Researcher: Let's start with the two chains, each numbered sequentially from its first residue.
Target, a putative lyase from Methanobrevibacter woesei, possibly one domain of it: METIIYSTLQFNIMNIRYTTIIVNDMEESVNFYKEVFGFEVEKELNMPDKQIKFLTGENGSGVELIKEEDTEIGLNAIAVSVDDVEKAIEEIKSKIPTVEVQIVDVPNGKLGFVSDPNGVTIAISQK
Starting design, a nanobody: QVQLVESGGGVVQPGRSLRLSCAASGSLSLFKIIGWYRQAPGKQRELVASIRNSDGKLNYADSVKGRFTISRDNSKNTMYLQMNSLKPEDTAVYYCYAKLDPKFTPLPPEYNSYWGQGTQVTVSS

A model of the two together, with the target as the first chain:
Amino acid sequence: METIIYSTLQFNIMNIRYTTIIVNDMEESVNFYKEVFGFEVEKELNMPDKQIKFLTGENGSGVELIKEEDTEIGLNAIAVSVDDVEKAIEEIKSKIPTVEVQIVDVPNGKLGFVSDPNGVTIAISQK
Amino acid sequence: QVQLVESGGGVVQPGRSLRLSCAASGSLSLFKIIGWYRQAPGKQRELVASIRNSDGKLNYADSVKGRFTISRDNSKNTMYLQMNSLKPEDTAVYYCYAKLDPKFTPLPPEYNSYWGQGTQVTVSS
């Protein structure tokens, strides 16, 4: 029986959704992930100042590739998806009380931002 | 939300000058890059000129170097594009542009750039 009387036990599960990478050449980078890992382009955003492509595997996780001038090439951020952004932030602060967490509003909800101990940007977003 | 409002477009003869203005609803110090893009009929929007806030570095498209000058007035939260020696090829809609500095406002790339409504510049005899 797969009746989920324990659905609340999965509350606030966190998963890495995308790793954001600033690329030097978009076509070359897309081909690398497609040919080496079998990822497929899930979504594209073409803006006048930047080009963004999301590539994912079968589990729906993957990379966000960004071609944008005046931005450092390489690892830019890790996107973690959570069930509840505000609750996740409270948990992070309880575990590391000195951490600085910024919350911002975007059209589809709230995002949290923290830095890991190495200076890596972690973006926290609603599933 | 940041709002950008352009003014100063119009119809001019070749060889003449125009000055575009862009007023921002907030402090220009919040942006990493400010500048101007343009879009001619049937073409992609392209960079015309920009200022990098951290060091004041200016960047110009090759087609406008020596003719156009970008500047800013922080006390008025306004940026300008002085366009001299205008050519028919400069005919386009000109857009004011600003990219947020992540150190002040961390937004994902989908939401960190702002655009004005555009102002038409037509160079025609």
How does the starting design sit on the target?

Modeller: Mostly through its long CDR3. At one end of that loop, the binder's Lys99 forms a salt bridge with the target's Glu68, and Tyr97 hydrogen-bonds to the target's Asp49. At the other, Pro106, Leu107 and Pro108 lie against the target's Gln102, Val104, Leu111 and Phe113. In between, the binder's Asn112 and Ser113 hydrogen-bond to the target's Lys50, while Glu110 sits near the target's Glu64, a like charge. Outside CDR3, the binder's Arg52 in CDR2 pairs with the target's Asp70, and framework residues Tyr37, Arg45 and Trp115 cover the target's Pro48. All of this, structures and binding effects alike, is computed rather than measured, and may be mistaken.

Researcher: Take CDR3 first. What does p.Leu107Val do, trimming one greasy side chain to a smaller one?

Modeller: The variant ranks level with the starting design, so the starting design remains the working design. The binder's Leu107 rests against the target's Val104; Val107 makes only slight contact there and with the target's Phe113. The hydrogen bond from the binder's Lys99 to the target's Thr71 also goes. Both side chains are nonpolar, which probably keeps the difference small.

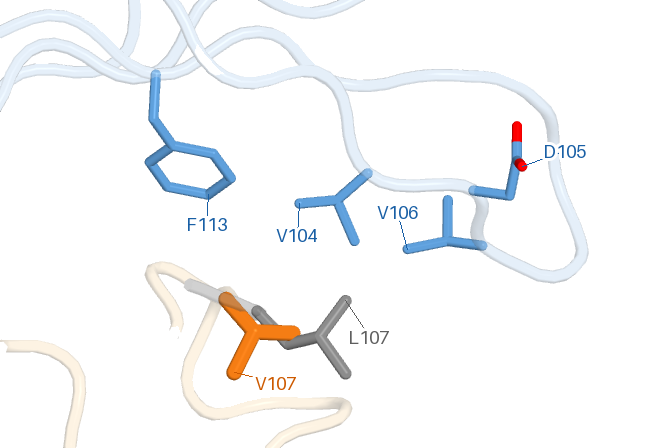
Close-up of p.Leu107Val, with the old side chain in gray, the new one in orange and the target's Val104, Asp105, Val106 and Phe113 in blue. The close-ups each come from a single predicted structure, whose polar contacts are dashed; the text follows the consensus of the predictions, so the two can differ.

Researcher: Near the start of CDR3, what about p.Tyr97Lys, an aromatic ring exchanged for a positive charge?

Modeller: No real change is predicted, and the swap is not carried forward. The binder's Tyr97 packs against the target's Asp49 and hydrogen-bonds to it. Lys97 keeps the packing and adds salt bridges to the target's Asp49 and Glu68, as a positive charge among acids can. Elsewhere, though, the binder's Arg52 loses its salt bridge with the target's Asp70, and Lys32 loses a hydrogen bond to that residue's backbone. The binder's Ser50 and Asn59 now hydrogen-bond to Asp70 instead. The gains and losses may simply offset each other.

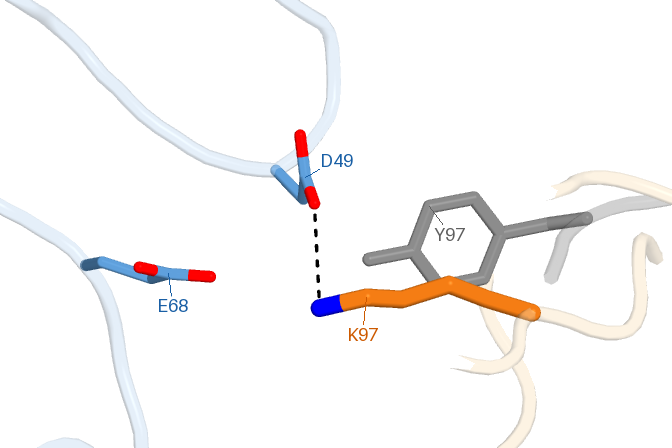
Close-up of p.Tyr97Lys, with the target's Asp49 and Glu68.

Researcher: And p.Asn112Gln, late in CDR3? It keeps the amide but lengthens the side chain.

Modeller: That one is expected to hurt, so the working design stays as it is. The binder's Asn112 hydrogen-bonds to the target's Lys50; Gln112 loses that bond and only grazes the lysine. The polar group is the same, so the extra length is the likelier problem.

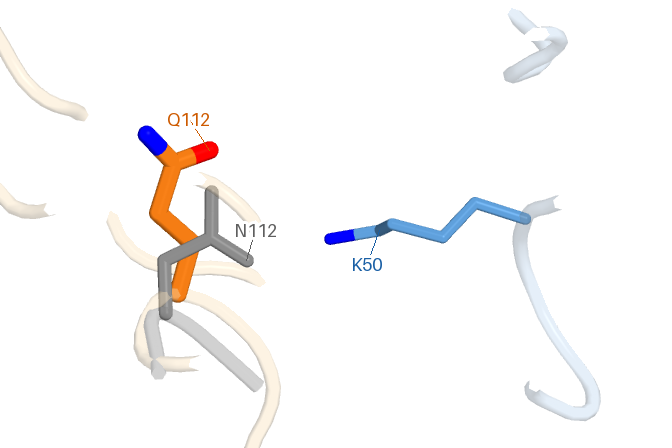
Close-up of p.Asn112Gln, with the target's Lys50.

Researcher: At the position facing the acidic stretch, what does p.Lys99Arg do? The charge stays positive.

Modeller: It comes out ahead in the prediction and becomes the new working design. The binder's Lys99 pairs with the target's Glu68 and hydrogen-bonds to its Thr71. Arg99 keeps the salt bridge and the packing on Glu68, but trades the Thr71 bond for one to the backbone of the target's Glu69. Arginine can form more hydrogen bonds than lysine, which may be why it suits this spot.

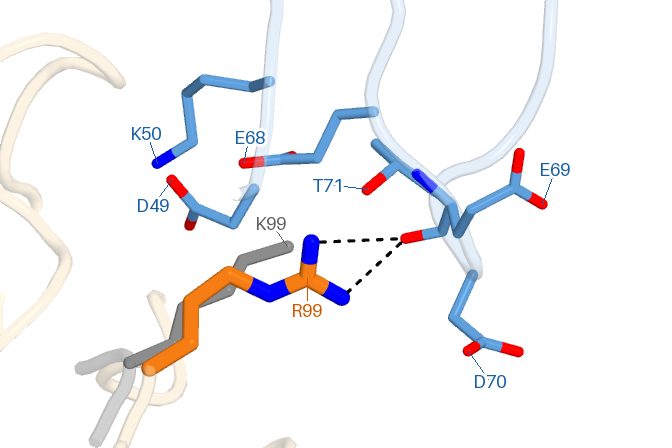
Close-up of p.Lys99Arg, with the target's Asp49, Lys50, Glu68, Glu69, Asp70 and Thr71.

Researcher: Now p.Pro109Ala, which replaces a rigid ring with a small methyl group?

Modeller: The modelled interface improves, and this variant is carried forward too, on top of p.Lys99Arg. The binder's Pro109 packs on the target's Ile66, and its backbone hydrogen-bonds to the target's Lys50. Ala109 keeps both contacts and also reaches the target's Ile52. The smaller residue may let the loop settle closer, though the contact change is modest.

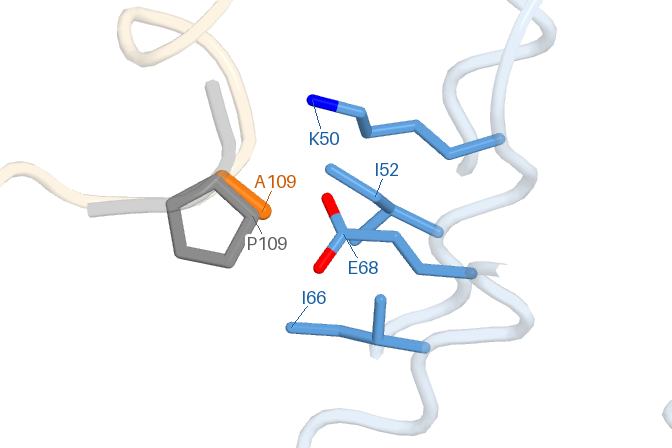
Close-up of p.Pro109Ala, with the target's Lys50, Ile52, Ile66 and Glu68.

Researcher: Back to position 99. What if its charge is reversed, with p.Arg99Asp?

Modeller: The variant ranks far lower, and the working design is unchanged. The binder's Arg99 had a salt bridge with the target's Glu68 and a hydrogen bond to the backbone of Glu69. With Asp99, the prediction no longer settles on a dependable way of binding, so no new contacts can be read. A negative charge facing the target's Glu68, Glu69 and Asp70 would be expected to repel.

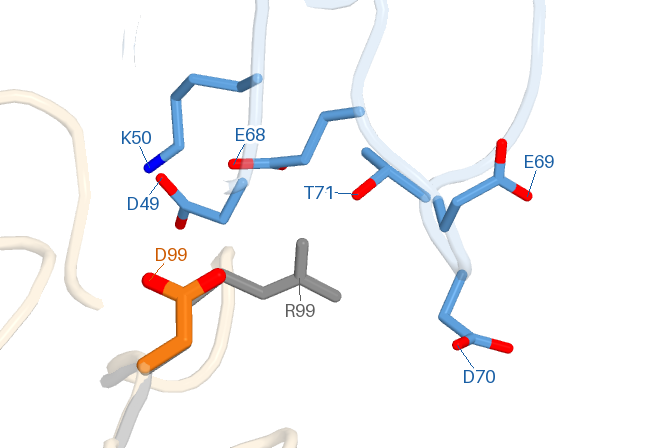
Close-up of p.Arg99Asp, with the variant laid onto the earlier design's pose and the target's Asp49, Lys50, Glu68, Glu69, Asp70 and Thr71.

Researcher: The background has changed since p.Leu107Val first came up. Does the swap behave differently now?

Modeller: It is again predicted to make little difference, and Leu107 stays. As before, the binder's Leu107 sits on the target's Val104, while Val107 has only light contact with Val104 and Phe113. This time the binder's Ala109 also loses its packing on the target's Ile52. On either background, the position appears to tolerate a somewhat smaller nonpolar side chain.

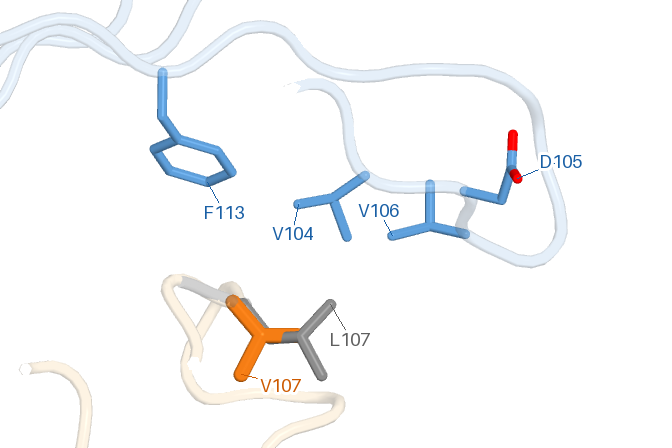
Close-up of p.Leu107Val in the newer background, with the target's Val104, Asp105, Val106 and Phe113.

Researcher: What about four CDR3 swaps together: p.Arg99Tyr, p.Pro106Ala, p.Glu110Lys and p.Ser113Val?

Modeller: The modelled interface deteriorates badly, and none of the four is kept. In the working design, the binder's Arg99 pairs with the target's Glu68, Pro106 packs on Gln102, Val104 and Phe113, and Ser113 hydrogen-bonds to Asp49 and Lys50. Glu110 packs on Leu45 and Ile52 but lies close to the like-charged Glu64. The variant has no reliable modelled pose, so what replaces these contacts is unknown. Losing the positive charge at 99 and the polar group at 113 could both matter, but the swaps can't be separated here.

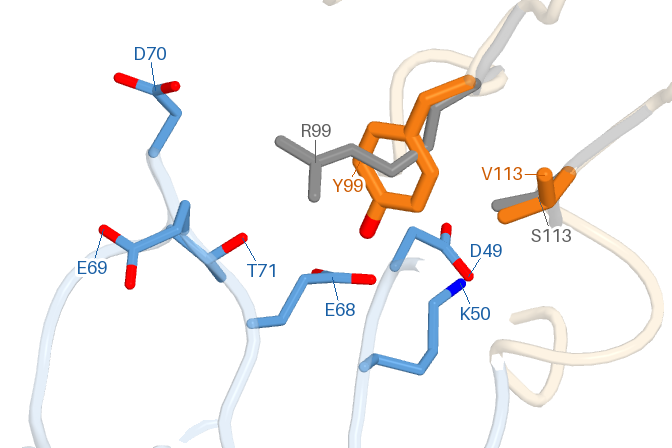
Close-up of p.Arg99Tyr and p.Ser113Val, with the variant laid onto the earlier design's pose and the target's Asp49, Lys50, Glu68, Glu69, Asp70 and Thr71.

Researcher: And p.Pro106Arg by itself, a long charged side chain in place of a compact one?

Modeller: It ranks about even, so Pro106 remains in the working design. The binder's Pro106 packs on the target's Gln102, Val104 and Phe113. Arg106 keeps Phe113, packs on and hydrogen-bonds to the target's Thr121, and gains a backbone hydrogen bond to Gln102. The binder's Pro108 picks up the target's Val106, while Ala109 loses Ile52. New polar contacts seem to make up for lost nonpolar ones, without a net gain.

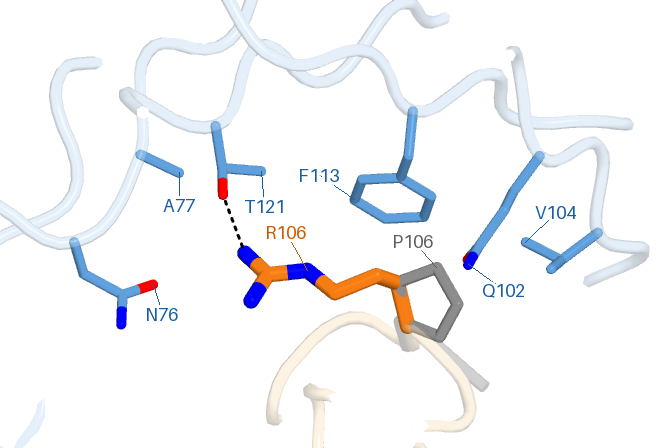
Close-up of p.Pro106Arg, with the target's Asn76, Ala77, Gln102, Val104, Phe113 and Thr121.

Researcher: Position 112 again, this time p.Asn112Val, which removes the polar group altogether?

Modeller: This variant comes out behind in the prediction, and Asn112 stays. In the working design, the binder's Asn112 hydrogen-bonds to both Lys50 and Glu68 of the target. Val112 can't form side-chain hydrogen bonds, and it makes only faint contact with either residue. The binder's Ala109 also loses its packing on the target's Ile52.

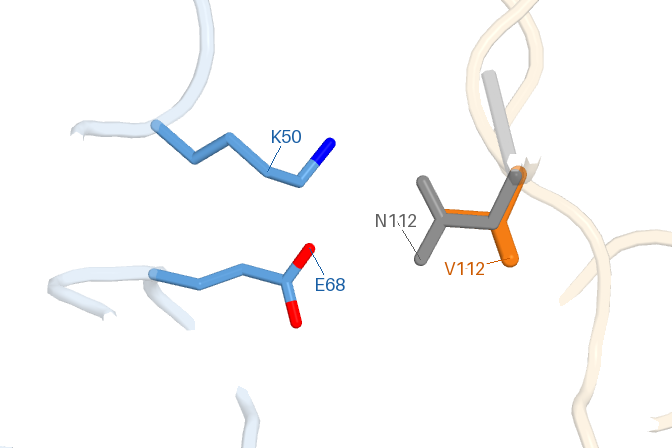
Close-up of p.Asn112Val, with the target's Lys50 and Glu68.

Researcher: Another combination: p.Tyr97Ala, p.Arg99Thr, p.Tyr111Leu and p.Ser113Ala. How does that fare?

Modeller: It is expected to hurt severely, so the working design carries on without these swaps. They put at risk the hydrogen bonds from the binder's Tyr97 to the target's Asp49 and from Ser113 to Asp49 and Lys50. They also affect the Arg99 salt bridge with Glu68 and the packing of Tyr111 on Val106 and Pro107. No trustworthy pose emerges to show what is left. All four side chains become smaller, and Arg99 loses its charge, but the blame can't be divided among them.

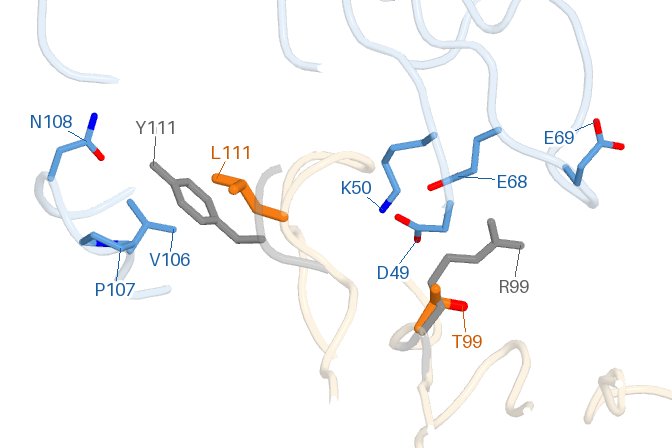
Close-up of p.Arg99Thr and p.Tyr111Leu, with the variant laid onto the earlier design's pose and the target's Asp49, Lys50, Glu68, Glu69, Val106, Pro107 and Asn108.

Researcher: Over in CDR1, does p.Ile33Arg gain anything by adding a positive charge?

Modeller: Nothing clear; the prediction is essentially flat, and Ile33 stays. The binder's Ile33 packs on the target's Asp70. Arg33 instead forms a salt bridge with Glu68 and a hydrogen bond to the backbone of Glu69. But the binder's Arg99 then loses its packing on Glu68 and its own bond to the Glu69 backbone, and Asn112 loses its bond to Glu68. The new arginine seems to compete for partners already in use.

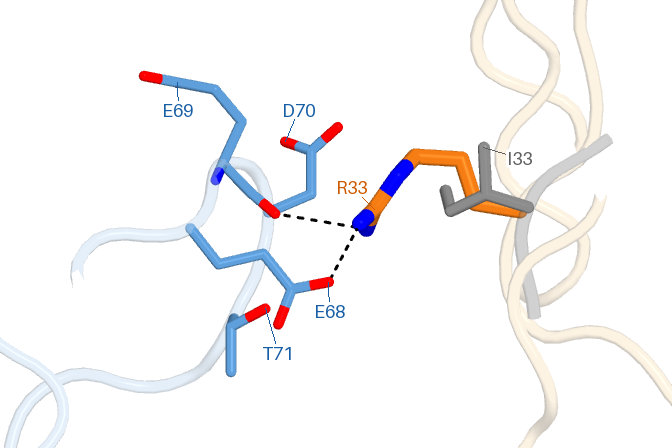
Close-up of p.Ile33Arg, with the target's Glu68, Glu69, Asp70 and Thr71.

Researcher: What about a set spanning CDR1 and CDR3: p.Lys32Asn, p.Ile33Val, p.Tyr97Ser and p.Ser113Asn?

Modeller: The variant ranks far below the working design, which is kept. There, the binder's Lys32 hydrogen-bonds to the backbone of the target's Asp70, Ile33 packs on Asp70, Tyr97 contacts Asp49, and Ser113 bonds to Asp49 and Lys50. The variant's own pose is too uncertain to read. Removing Lys32's charge and Tyr97's ring may contribute, but neither is isolated here.

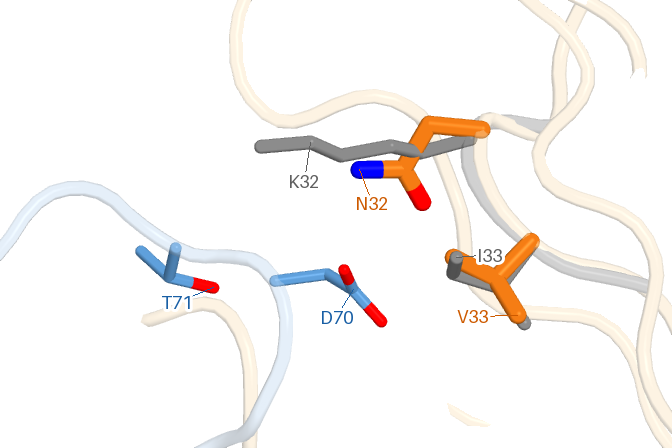
Close-up of p.Lys32Asn and p.Ile33Val, with the variant laid onto the earlier design's pose and the target's Asp70 and Thr71.

Researcher: Next, p.Ser54Asp in CDR2 together with p.Pro106Arg, p.Leu107Val and p.Glu110Arg in CDR3?

Modeller: Together they come out ahead in the prediction, and all four go into the new working design. The binder's Glu110 was close to the target's like-charged Glu64; Arg110 forms a salt bridge with it and packs on Ile52 and Phe54. Arg106 hydrogen-bonds to the target's Ser115 and, through its backbone, to Gln102 and Thr121. Val107 now packs on Phe113. Position 54 has no steady target contact before or after. There are losses, including the contacts of the binder's Lys32 and Ile33 with Asp70. Turning a repulsion into an attraction at 110 is a plausible source of the gain, but that swap isn't tested alone. On the earlier background, p.Pro106Arg and p.Leu107Val each make little difference singly.

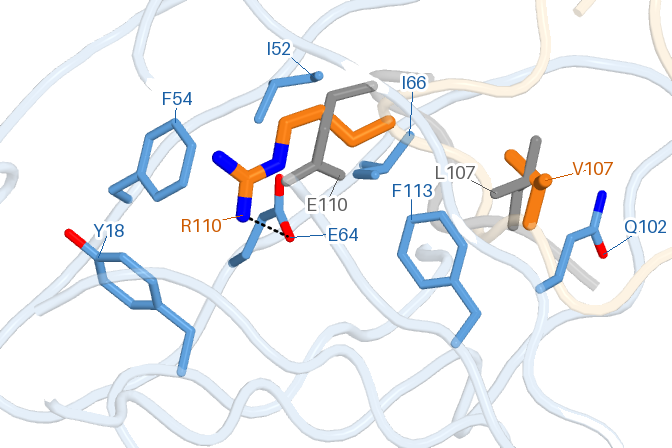
Close-up of p.Glu110Arg and p.Leu107Val, with the old binder laid onto the new pose and the target's Tyr18, Ile52, Phe54, Glu64, Ile66, Gln102 and Phe113.

Researcher: And on that design, p.Lys32Gln, p.Arg52Met, p.Ala109Gly and p.Tyr111Phe?

Modeller: The modelled interface deteriorates sharply, so the swaps are dropped. Many contacts survive: Phe111 still packs on the target's Leu111 and Phe113, Gly109 keeps its backbone hydrogen bond to Asn76, and position 32 only brushes Asp70, as before. The clearest loss is at 52, where the binder's Arg52 has a salt bridge with the target's Asp70 and uncharged Met52 merely packs on it. Arg106 also loses its hydrogen bond to Ser115. These losses may not account for the whole drop.

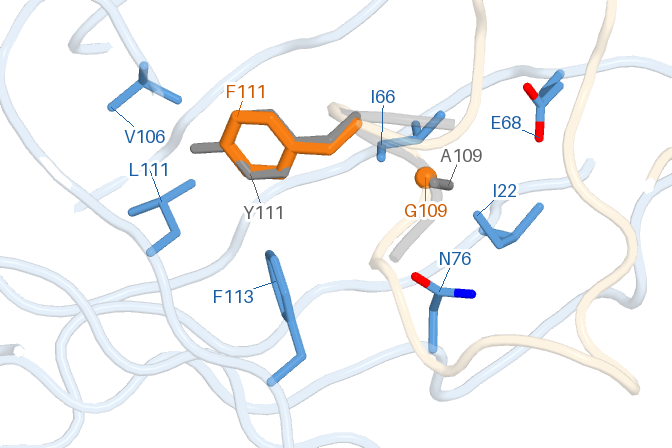
Close-up of p.Ala109Gly and p.Tyr111Phe, with the target's Ile22, Ile66, Glu68, Asn76, Val106, Leu111 and Phe113.

Researcher: So which design ends up on top?

Modeller: The one carrying p.Ser54Asp, p.Lys99Arg, p.Pro106Arg, p.Leu107Val, p.Pro109Ala and p.Glu110Arg. It is predicted to rank far above the starting design.
Best design: QVQLVESGGGVVQPGRSLRLSCAASGSLSLFKIIGWYRQAPGKQRELVASIRNDDGKLNYADSVKGRFTISRDNSKNTMYLQMNSLKPEDTAVYYCYARLDPKFTRVPARYNSYWGQGTQVTVSS

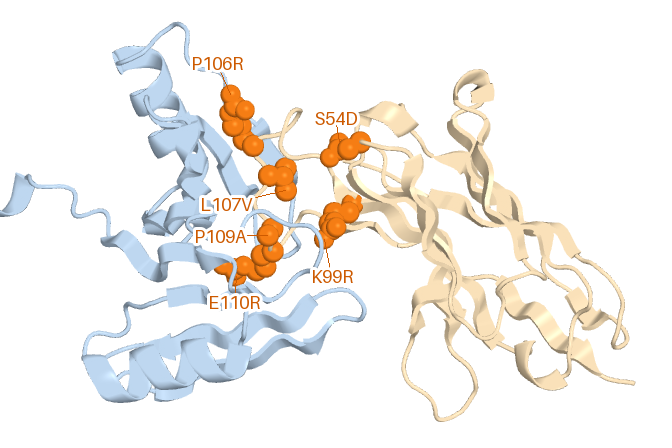
The whole complex, with the target in pale blue, the binder in pale orange, and the side chains that differ from the starting design as orange spheres.

Researcher: What does this target want from a binder, then?

Modeller: The predictions favor positive charge against its acidic residues. Position 99 is the clearest case: arginine ranks above lysine, aspartate is far worse, and the sets containing tyrosine or threonine there also fail, though other swaps accompany those. Arg52 opposite the target's Asp70 looks worth keeping, and Arg110 opposite Glu64 looks useful, but both rest on combined swaps. More positive charge isn't automatically better, since p.Tyr97Lys and p.Ile33Arg bring no gain.

Position 112 wants asparagine: both the longer glutamine and the nonpolar valine rank lower. Position 109 favors alanine over proline, while glycine appears only in a failed set. Position 107 accepts leucine or valine, and 106 accepts proline or arginine. Tyr97, Tyr111 and Ser113 are best treated with caution: they contact the target, and every set that shrinks Tyr97, or alters Tyr111 or Ser113, does badly, without showing which swap is to blame. Above all, the predictions advise against placing a negative charge at 99, facing the target's Glu68, or giving up the polar fit of Asn112 beside Lys50.